# Fitting an antibody to an aldehyde-activating protein

The target is an aldehyde-activating protein from Pseudomonadota bacteria. The site in question combines several strands, a little helix and a set of loops, including a long stretch near the C-terminus.

The target sequence: MLNASCHCGNIQLTIPKPESLTSCNCSICHRLAALWGNYPPQDVLLNIGQGGTEIYSHGDEYIHFHRCRKCGCTTHYTLTEKAGREKTAVNFRMVDPAAAQDIKVRRFDGADTWTFIDE

The starting binder, an antibody Fv: VH: EVQLVESGGGLVKPGGSLRLSCAASGFTFSSRAMHWVRQTPEKRLEWVATITKDGSKTYFPDSVKGRFTISRDNAKNSLYLQMNSLRAEDTAVYYCARLAAGDLQLFTGRIDVWGQGTTVTVSS VL: DIVMTQTPLSLSVTPGQPASISCKSSQRLKGFLDLDSLNWYLQKPGQSPQLLIYYADVRDSGVPDRFSGSGSGTDFTLKISRVEAEDVGVYYCMQNVRPPLTFGGGTKVEIK

Predicted structure:
Amino acid sequence: MLNASCHCGNIQLTIPKPESLTSCNCSICHRLAALWGNYPPQDVLLNIGQGGTEIYSHGDEYIHFHRCRKCGCTTHYTLTEKAGREKTAVNFRMVDPAAAQDIKVRRFDGADTWTFIDE
Amino acid sequence: EVQLVESGGGLVKPGGSLRLSCAASGFTFSSRAMHWVRQTPEKRLEWVATITKDGSKTYFPDSVKGRFTISRDNAKNSLYLQMNSLRAEDTAVYYCARLAAGDLQLFTGRIDVWGQGTTVTVSS
Amino acid sequence: DIVMTQTPLSLSVTPGQPASISCKSSQRLKGFLDLDSLNWYLQKPGQSPQLLIYYADVRDSGVPDRFSGSGSGTDFTLKISRVEAEDVGVYYCMQNVRPPLTFGGGTKVEIK
């Protein structure tokens, strides 16, 4: 199991080690510099402290991006009911780099082709 | 009404060249990545080329890489396929194809619109 | 490359009867969010292909609910609960996980 947290510790997640991470080049993922580990929601143990969370959603509103209200880190996203699927993606920028250094990163062209590239 | 209309097909000898065009209308052309997909006489579908919405990146299978070039003119709502060093196995109906939008949409990347097709025959 | 294999090559179906088409991939079709990036297209006689199903089981807008997709990983199925005359044509599966994008060989559906 791996631990992830925002910078101030208000949001903490406990997750299994994934087979790979996704690096997406779409507009929001580029700005976040995020690396996504994808999970069934039940595999993510989430603890939200007194600082609380904030949600950002855009476009067709399939995705809720969650961030720490205190330090501003985007820690994970969840799918809305509109998506008809249940997934939680954890931002591995919230994981200690040493704990994640051996995990394969797959590059995804979310901006244009919606395919994995350079594989 | 969304339309994609291909043109430029015809009969060509092996080793020859053709340039296909696709005129797009009824949507914001510059907001969509595009494919060329061909259908052989045996009715198999084969991906031929992809271009990103701003034209900055292109992708090809090994079977046509180095012989085909894909380009677009967003001001003219037009997609092009330059085919050089044509071979008999390039004989097919060529479709231009629009990809679904990628603006944080979860279910994008599929071909959501196909053109009418233009026929290319490579024969002696 | 990901090879897509469709069976059967053809079906002859009495109107109102169900039809089932299999598509198998040589590799797991784990796309974005580990979702299956498998699409189904129908080409009616004399027409261009048209989208039916994407992400294995999501019907495109306007597609009748007698069409359904299922499966995961490497094994996928398209079902037509009651075949109608307008469903005649060639059905193709296609993966868009990564280039080269590849199609199945097609399944011709006819009315007998």
């Amino acid at each position: 199991m791996l631990n992830a947290s925002c910078h101030c510790g208000n949001i903490q997640l406990t997750i299994p080690k994934p087979e790979s991470l996704t690096s997406c080049n779409c507009s929001i993922c580029h700005r976040l510099a995020a690396l996504w580990g994808n999970y069934p929601p039940q595999d993510v143990l989430l603890n939200i402290g007194q600082g609380g969370t904030e949600i950002y959603s855009h476009g067709d509103e399939y995705i809720h991006f969650h961030r720490c209200r205190k330090c501003g880190c985007t820690t994970h996203y969840t799918l809305t009911e509109k998506a008809g699927r249940e997934k939680t993606a954890v931002n591995f920028r919230m994981v200690d780099p040493a704990a994640a250094q051996d995990i394969k990163v797959r590059r995804f062209d979310g901006a244009d082709t919606w395919t994995f590239i350079d594989e | 009404e969304v339309q994609l209309v291909e043109s430029g097909g015809g009969l060509v000898k092996p080793g020859g060249s053709l340039r296909l065009s696709c005129a797009a209308s009824g949507f914001t052309f510059s907001s969509r990545a595009m494919h060329w997909v061909r259908q052989t006489p045996e009715k198999r579908l084969e991906w031929v080329a992809t271009i990103t919405k701003d034209g900055s990146k292109t992708y090809f299978p090994d079977s046509v890489k180095g012989r085909f070039t894909i380009s677009r003119d967003n001001a003219k709502n037009s997609l092009y396929l330059q085919m050089n060093s044509l071979r008999a196995e390039d004989t097919a109906v060529y479709y231009c194809a629009r990809l679904a939008a990628g603006d944080l949409q979860l279910f994008t990347g599929r071909i959501d619109v196909w053109g009418q097709g233009t026929t290319v025959t490579v024969s002696s | 490359d990901i090879v897509m294999t469709q069976t059967p090559l053809s079906l002859s179906v009495t109107p109102g009867q169900p039809a089932s088409i299999s598509c198998k991939s040589s590799q797991r079709l784990k796309g974005f969010l580990d979702l299956d990036s498998l699409n189904w297209y129908l080409q009616k006689p004399g027409q261009s292909p048209q989208l039916l199903i994407y992400y294995a089981d999501v019907r495109d807008s306007g597609v009748p609910d007698r069409f359904s997709g299922s499966g995961s990983g490497t094994d996928f199925t398209l079902k037509i609960s009651r075949v109608e005359a307008e469903d005649v044509g060639v059905y193709y599966c296609m993966q868009n996980v990564r280039p080269p994008l590849t199609f199945g060989g097609g399944t011709k559906v006819e009315i007998k």

All the structures and binding outcomes here come from computation, and none has been measured. Binder residues carry the label VH or VL and are numbered sequentially along each chain; residues without a chain label belong to the target. Each mutant is compared with the parent sequence, meaning the best design up to that point.

## The heavy-chain loops and their neighbours

We begin in CDR-H3 with VH F107L, where the phenylalanine rests against target Ala83 and Arg85. The mutant is predicted to stick to the target better than the parent sequence, and the mutation is kept. The leucine lies against Tyr62, and its backbone hydrogen-bonds to Trp114. Elsewhere, VL Arg28 gains a salt bridge with Glu19. The smaller side chain may let the loop settle into a better position.

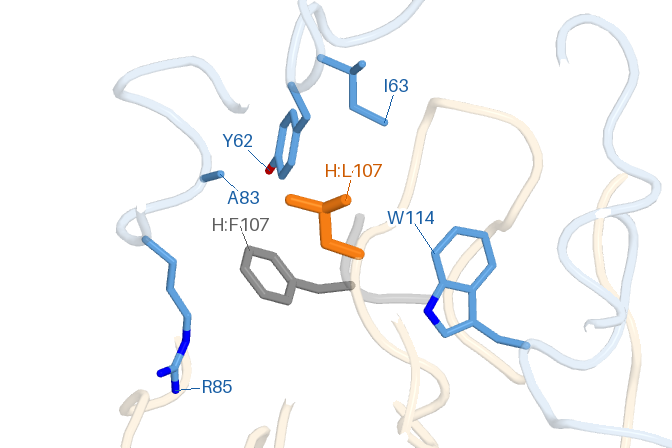
VH F107L among target Tyr62, Ala83, Arg85 and Trp114, with the old side chain in gray, the new one in orange and target residues in blue. Dashes in these pictures mark polar contacts in a single prediction; only those that persist from model to model count as bonds in the text.

Next comes VH K53V/G102I/Q105K. VH Lys53 hydrogen-bonds to the Ala111 backbone and, through its own backbone, to Asp112. VH Gly102 grazes Gly110 and Trp114, while VH Gln105 leans on Asp60. After these mutations, predicted affinity is far lower. The mutant cannot be placed reliably on the target, so its contacts are unknown. Lost hydrogen bonding and crowding at the former glycine are both possible causes.

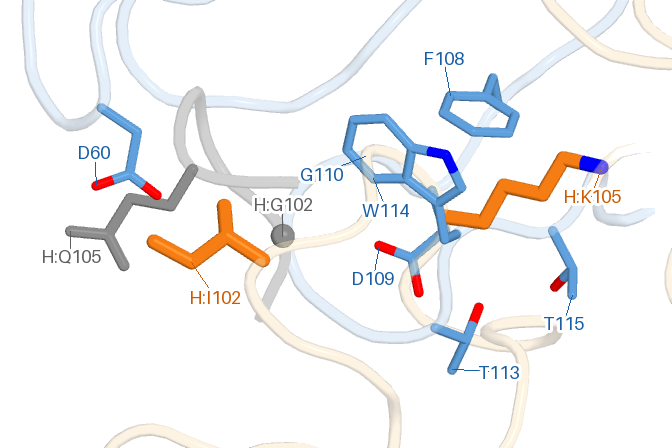
VH Q105K and G102I, laid onto the parent's pose near target Asp60, Gly110 and Trp114.

VH T52Y and VL Y55F alter both chains. The threonine touches Asp112, and the VL tyrosine hydrogen-bonds to Trp114 and, through its backbone, to Arg85. The modelled grip loosens. VH Tyr52 now hydrogen-bonds to Asp109 and contacts Asp112 and Thr113, while VL Phe55 retains only the backbone bond. Losing the hydroxyl that reached Trp114 could be the cost, though this pair alone cannot establish that.

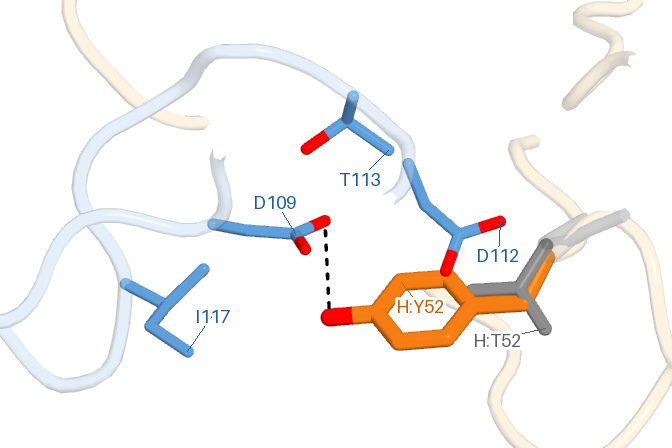
VH T52Y with target Asp109, Asp112, Thr113 and Ile117.

Another mutant combines VH L99E/Q105G with VL L33A. VH Leu99 touches Thr113, and VH Gln105 touches Asp60. VL Leu33 nestles among Asn38, Tyr77, Leu79 and Lys87, with a backbone hydrogen bond to that lysine. The combination is predicted to hinder binding severely, and no dependable pose emerges. Trading one contacting leucine for a charge and another for a methyl group plausibly removes useful nonpolar packing.

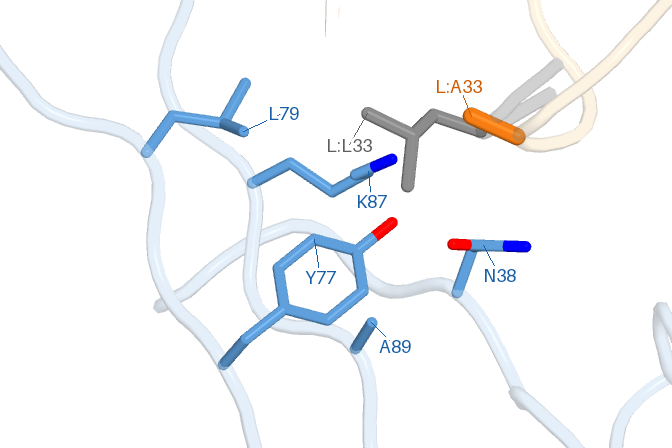
VL L33A among target Asn38, Tyr77, Leu79, Lys87 and Ala89.

Now VH T52Y appears alone, again replacing the threonine beside Asp112. It leaves an about equally good binder in the prediction, so the parent sequence stays. The tyrosine makes the same contacts as before, including the Asp109 hydrogen bond, for no net gain. This points to VL Y55F, and probably its lost bond to Trp114, as the liability in the earlier pair.

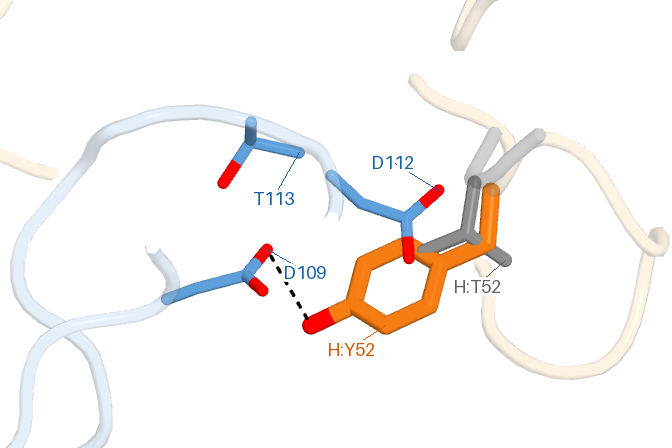
VH T52Y beside target Asp109, Asp112 and Thr113.

## Along CDR-L1 and CDR-L3

VL K30E/N96D introduces two acidic residues. The lysine forms a salt bridge with Glu19 and a backbone hydrogen bond to Arg106, while the asparagine only brushes Trp114 and Thr115. The computed verdict is a much worse binder, with no trustworthy pose. A glutamate facing Glu19 may be repelled, and the aspartate may be costly to shield from water, but the two effects cannot be separated.

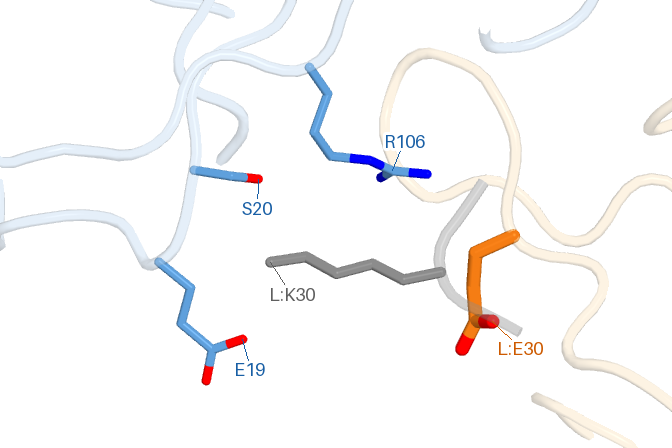
VL K30E near target Glu19, Ser20 and Arg106.

VL R28K/K30R/L33N swaps both basic partners of Glu19, along with the leucine seated against Asn38, Tyr77, Leu79 and Lys87. This mutant is expected to hold the target less well than the parent sequence. Both salt bridges disappear even though the positive charges remain, and VL Asn33 offers a hydrogen bond to Tyr77 in place of the leucine's packing. VL Phe32 gains contact with Thr22 and VL Asn96 bonds to the Trp114 backbone, apparently without making up the difference.

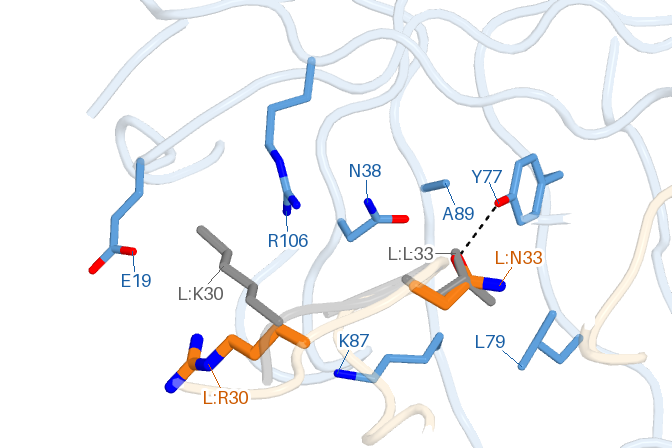
VL L33N and K30R with target Glu19, Tyr77, Leu79, Lys87 and Arg106.

VH T108V comes paired with VL R98L. The threonine just reaches Trp114. The arginine lies against Phe116 and forms a salt bridge with Glu119, though it also sits near the positive Arg106. Computed affinity drops sharply. VH Val108 packs against Trp114 and VL Leu98 still touches Phe116 and Glu119, but the salt bridge is gone, as is the packing of VL Leu33 against Lys87. Those losses may outweigh any relief from charge repulsion.

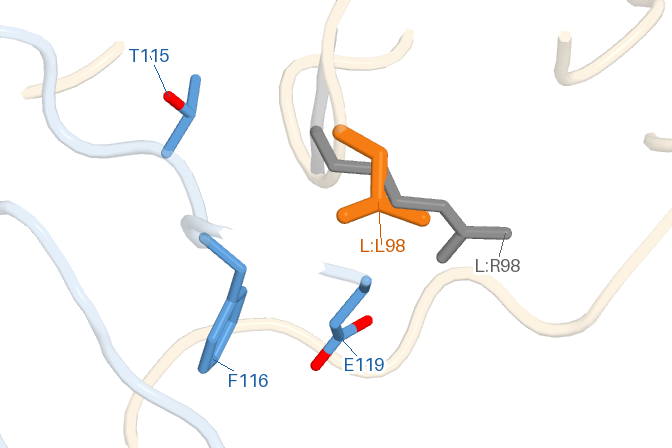
VL R98L beside target Thr115, Phe116 and Glu119.

## Around target Trp114

VH A101H/L104R changes an alanine with no consistent target contact and a leucine that touches Ile28, His58 and Phe65. The predicted grip tightens, and both mutations join the parent sequence. VH His101 hydrogen-bonds to the Gly110 backbone and rests on Trp114, while VH Arg104 takes over the Asp60 contact from VH Gln105. A histidine ring can pack and hydrogen-bond at once, and arginine suits an acidic neighbour, so either mutation could contribute.

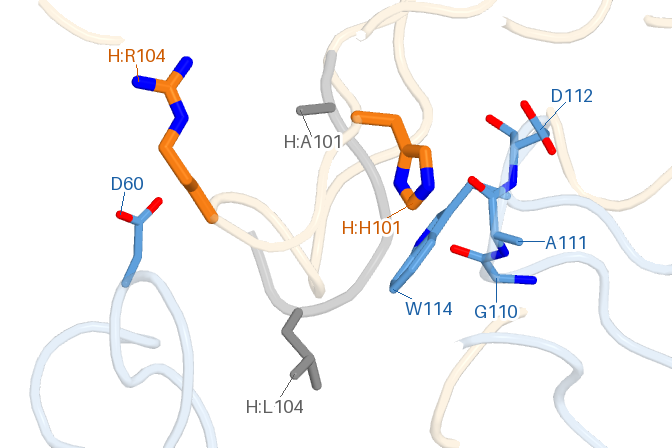
VH L104R and A101H near target Asp60, Gly110 and Trp114, with the old binder laid onto the new pose.

VH G109N and VL N96Q enlarge two residues that skim Trp114, the latter also grazing Thr115. Together they hinder modelled binding. VH Asn109 now presses against Trp114, VL Gln96 makes only glancing contacts, and VL Leu35 loses its packing against Lys87. There may be little spare room here, so that added bulk shifts other parts of the interface.

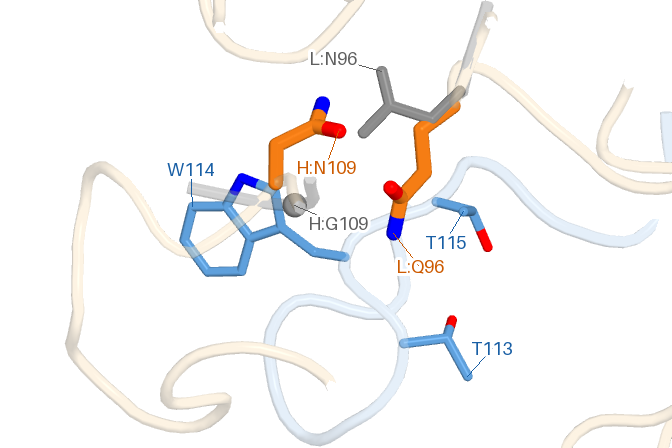
VH G109N and VL N96Q around target Thr113, Trp114 and Thr115.

VH G109N also appears with VL L33A/P99F. Besides the glycine near Trp114, this replaces the leucine by Tyr77 and Leu79 and a proline that brushes Thr115 and Phe116. The result is a weaker predicted binder. VH Asn109 hydrogen-bonds to Thr115, and VL Phe99 lies across Thr113, Thr115 and Ile117, but VL Ala33 reaches only Lys87. The lost leucine packing is a likely cost, and VH Asn109 also remains suspect.

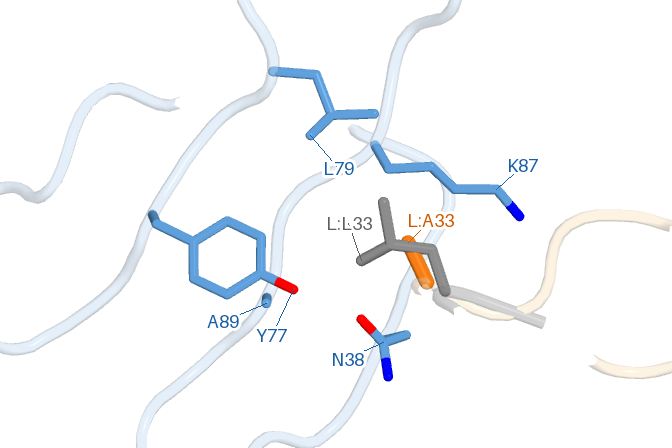
VL L33A facing target Asn38, Tyr77, Leu79 and Lys87.

## Target Glu19, Arg85 and Phe116

VL K30L replaces the lysine that pairs with Glu19 and bonds through its backbone to Arg106. The prediction is a roughly neutral change, and it is not carried forward. The leucine keeps the backbone bond and gives up the salt bridge, which therefore seems dispensable. The earlier VL K30E/N96D result probably reflects the added negative charge more than the missing lysine.

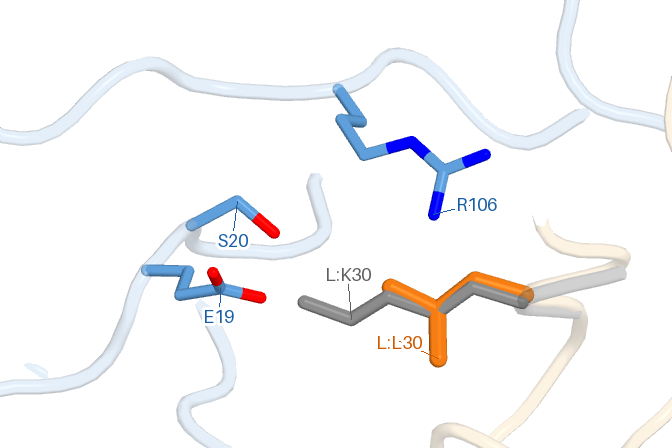
VL K30L with target Glu19, Ser20 and Arg106.

In VL N96I/V97A, the original asparagine lightly contacts Trp114 and Thr115, and the valine shares a backbone-to-backbone hydrogen bond with Phe116. The mutant is modelled to stick far less well than the parent sequence. VL Ile96 finds no stable contact and VL Ala97 loses the hydrogen bond; even VH Lys53 loses its bond to Ala111. These side chains may help shape CDR-L3 so that its backbone meets the target correctly.

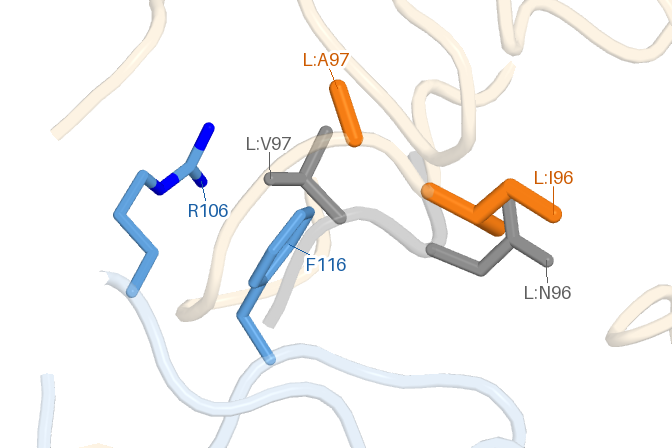
VL V97A and N96I near target Arg106 and Phe116.

Next is VH Y59F/G109A with VL Y55W. VH Tyr59 rests on Thr113, VH Gly109 skims Trp114, and VL Tyr55 hydrogen-bonds to Arg85 and Trp114. Afterwards, expected affinity is much lower. VH Phe59 preserves its contact and VH Ala109 packs against Trp114, but VL Trp55 loses both hydrogen bonds. That agrees with the earlier case for tyrosine, although replacing the glycine may also hurt.

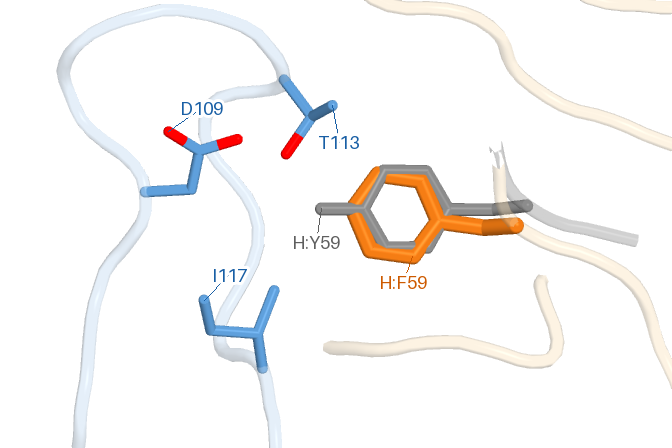
VH Y59F beside target Asp109, Thr113 and Ile117.

VL R28Y alters the arginine that forms a salt bridge with Glu19. The computed hold on the target loosens. The new tyrosine makes no lasting contact, and VL Tyr55 loses its backbone bond to Arg85. Of the two basic residues facing Glu19, VL Arg28 appears to matter more than VL Lys30.

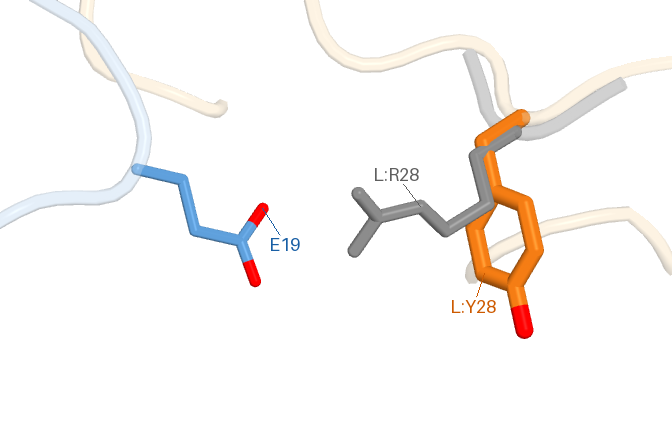
VL R28Y and target Glu19.

## The Tyr62 loop and the C-terminal stretch

VH Q105G/L106S is combined with VL P99F. The glutamine lightly touches Asp60 and Tyr62, the leucine sits against Ile63, and the proline grazes Thr115 and Phe116. These mutations help predicted binding, and all three enter the parent sequence. The two smaller VH residues make only faint contacts, while VL Phe99 covers Thr113 and Thr115 and VL Arg98 stops packing against Phe116. The new ring may supply the gain, or trimming CDR-H3 may ease its fit. VH Q105G and VL P99F each appeared earlier in a rejected mutant containing VL L33A, a reminder that a poor combination does not rule out every mutation in it.

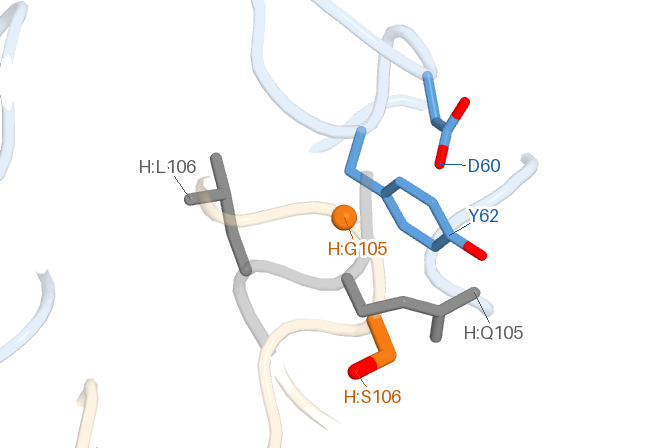
VH L106S and Q105G near target Asp60 and Tyr62, with the old binder laid onto the new pose.

VL F32Y/F99T replaces two phenylalanines, the first lying against Phe108 and Trp114, the second against Thr113 and Thr115. This leaves a weaker binder in the model. VL Tyr32 keeps its packing and adds a hydrogen bond to Tyr77, but VL Thr99 has no steady partner, and VH Asp103 comes close to the similarly charged Asp60. Losing the ring at VL position 99 is a plausible cause, though neither mutation is tested alone.

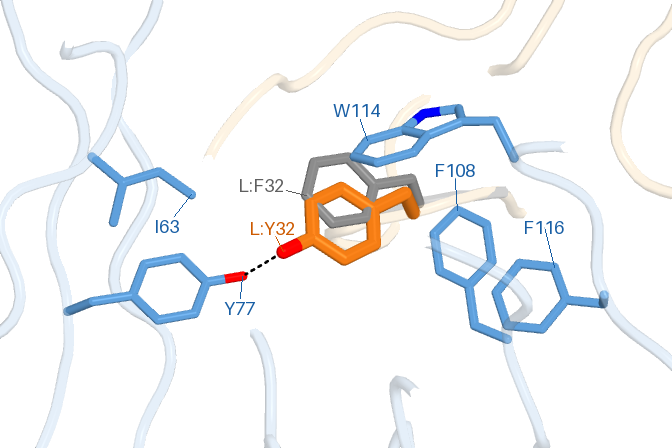
VL F32Y among target Tyr77, Phe108, Trp114 and Phe116.

## The interface as a whole

The best design carries VH A101H/L104R/Q105G/L106S/F107L and VL P99F. It is predicted to bind far better than the starting antibody, with a confidently modelled interface.

Its sequence: VH: EVQLVESGGGLVKPGGSLRLSCAASGFTFSSRAMHWVRQTPEKRLEWVATITKDGSKTYFPDSVKGRFTISRDNAKNSLYLQMNSLRAEDTAVYYCARLAHGDRGSLTGRIDVWGQGTTVTVSS VL: DIVMTQTPLSLSVTPGQPASISCKSSQRLKGFLDLDSLNWYLQKPGQSPQLLIYYADVRDSGVPDRFSGSGSGTDFTLKISRVEAEDVGVYYCMQNVRFPLTFGGGTKVEIK

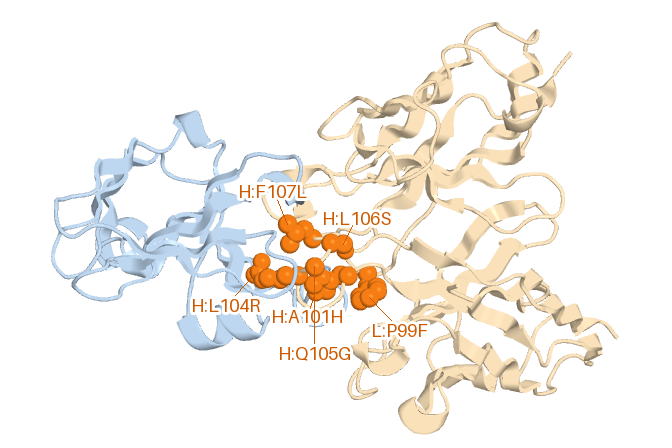
The final complex, with the target in pale blue, the binder in pale orange and side chains that differ from the start as orange spheres.

The predictions favor a binder that surrounds target Trp114 and follows the loop on either side. VH Leu107, VH His101 and VL Phe32 supply aliphatic and aromatic packing against the tryptophan, and VL Tyr55 adds a hydrogen bond that neither phenylalanine nor tryptophan reproduces. Nearby, VH Lys53 holds Ala111 and Asp112, VH Leu99 and VL Phe99 offer nonpolar surfaces to Thr113, and VL Val97 pairs its backbone with Phe116.

Beyond that stretch, the models prefer a leucine-sized nonpolar group at VL position 33, against Tyr77 and Leu79, and arginines at VL positions 28 and 98, facing Glu19 and Glu119. Small residues are accepted at VH positions 105 and 106, while VH position 52 tolerates tyrosine and VL position 30 tolerates leucine.

The predictions argue against removing those two arginines, shrinking VL Leu33 or making it polar, and replacing VH Gly109 or VL Asn96. New acids at VH position 99 or VL position 30 also look risky. Most of these cautions rest on combined mutations, so they are less certain than the single-mutation preferences for VH Leu107 and VL Arg28.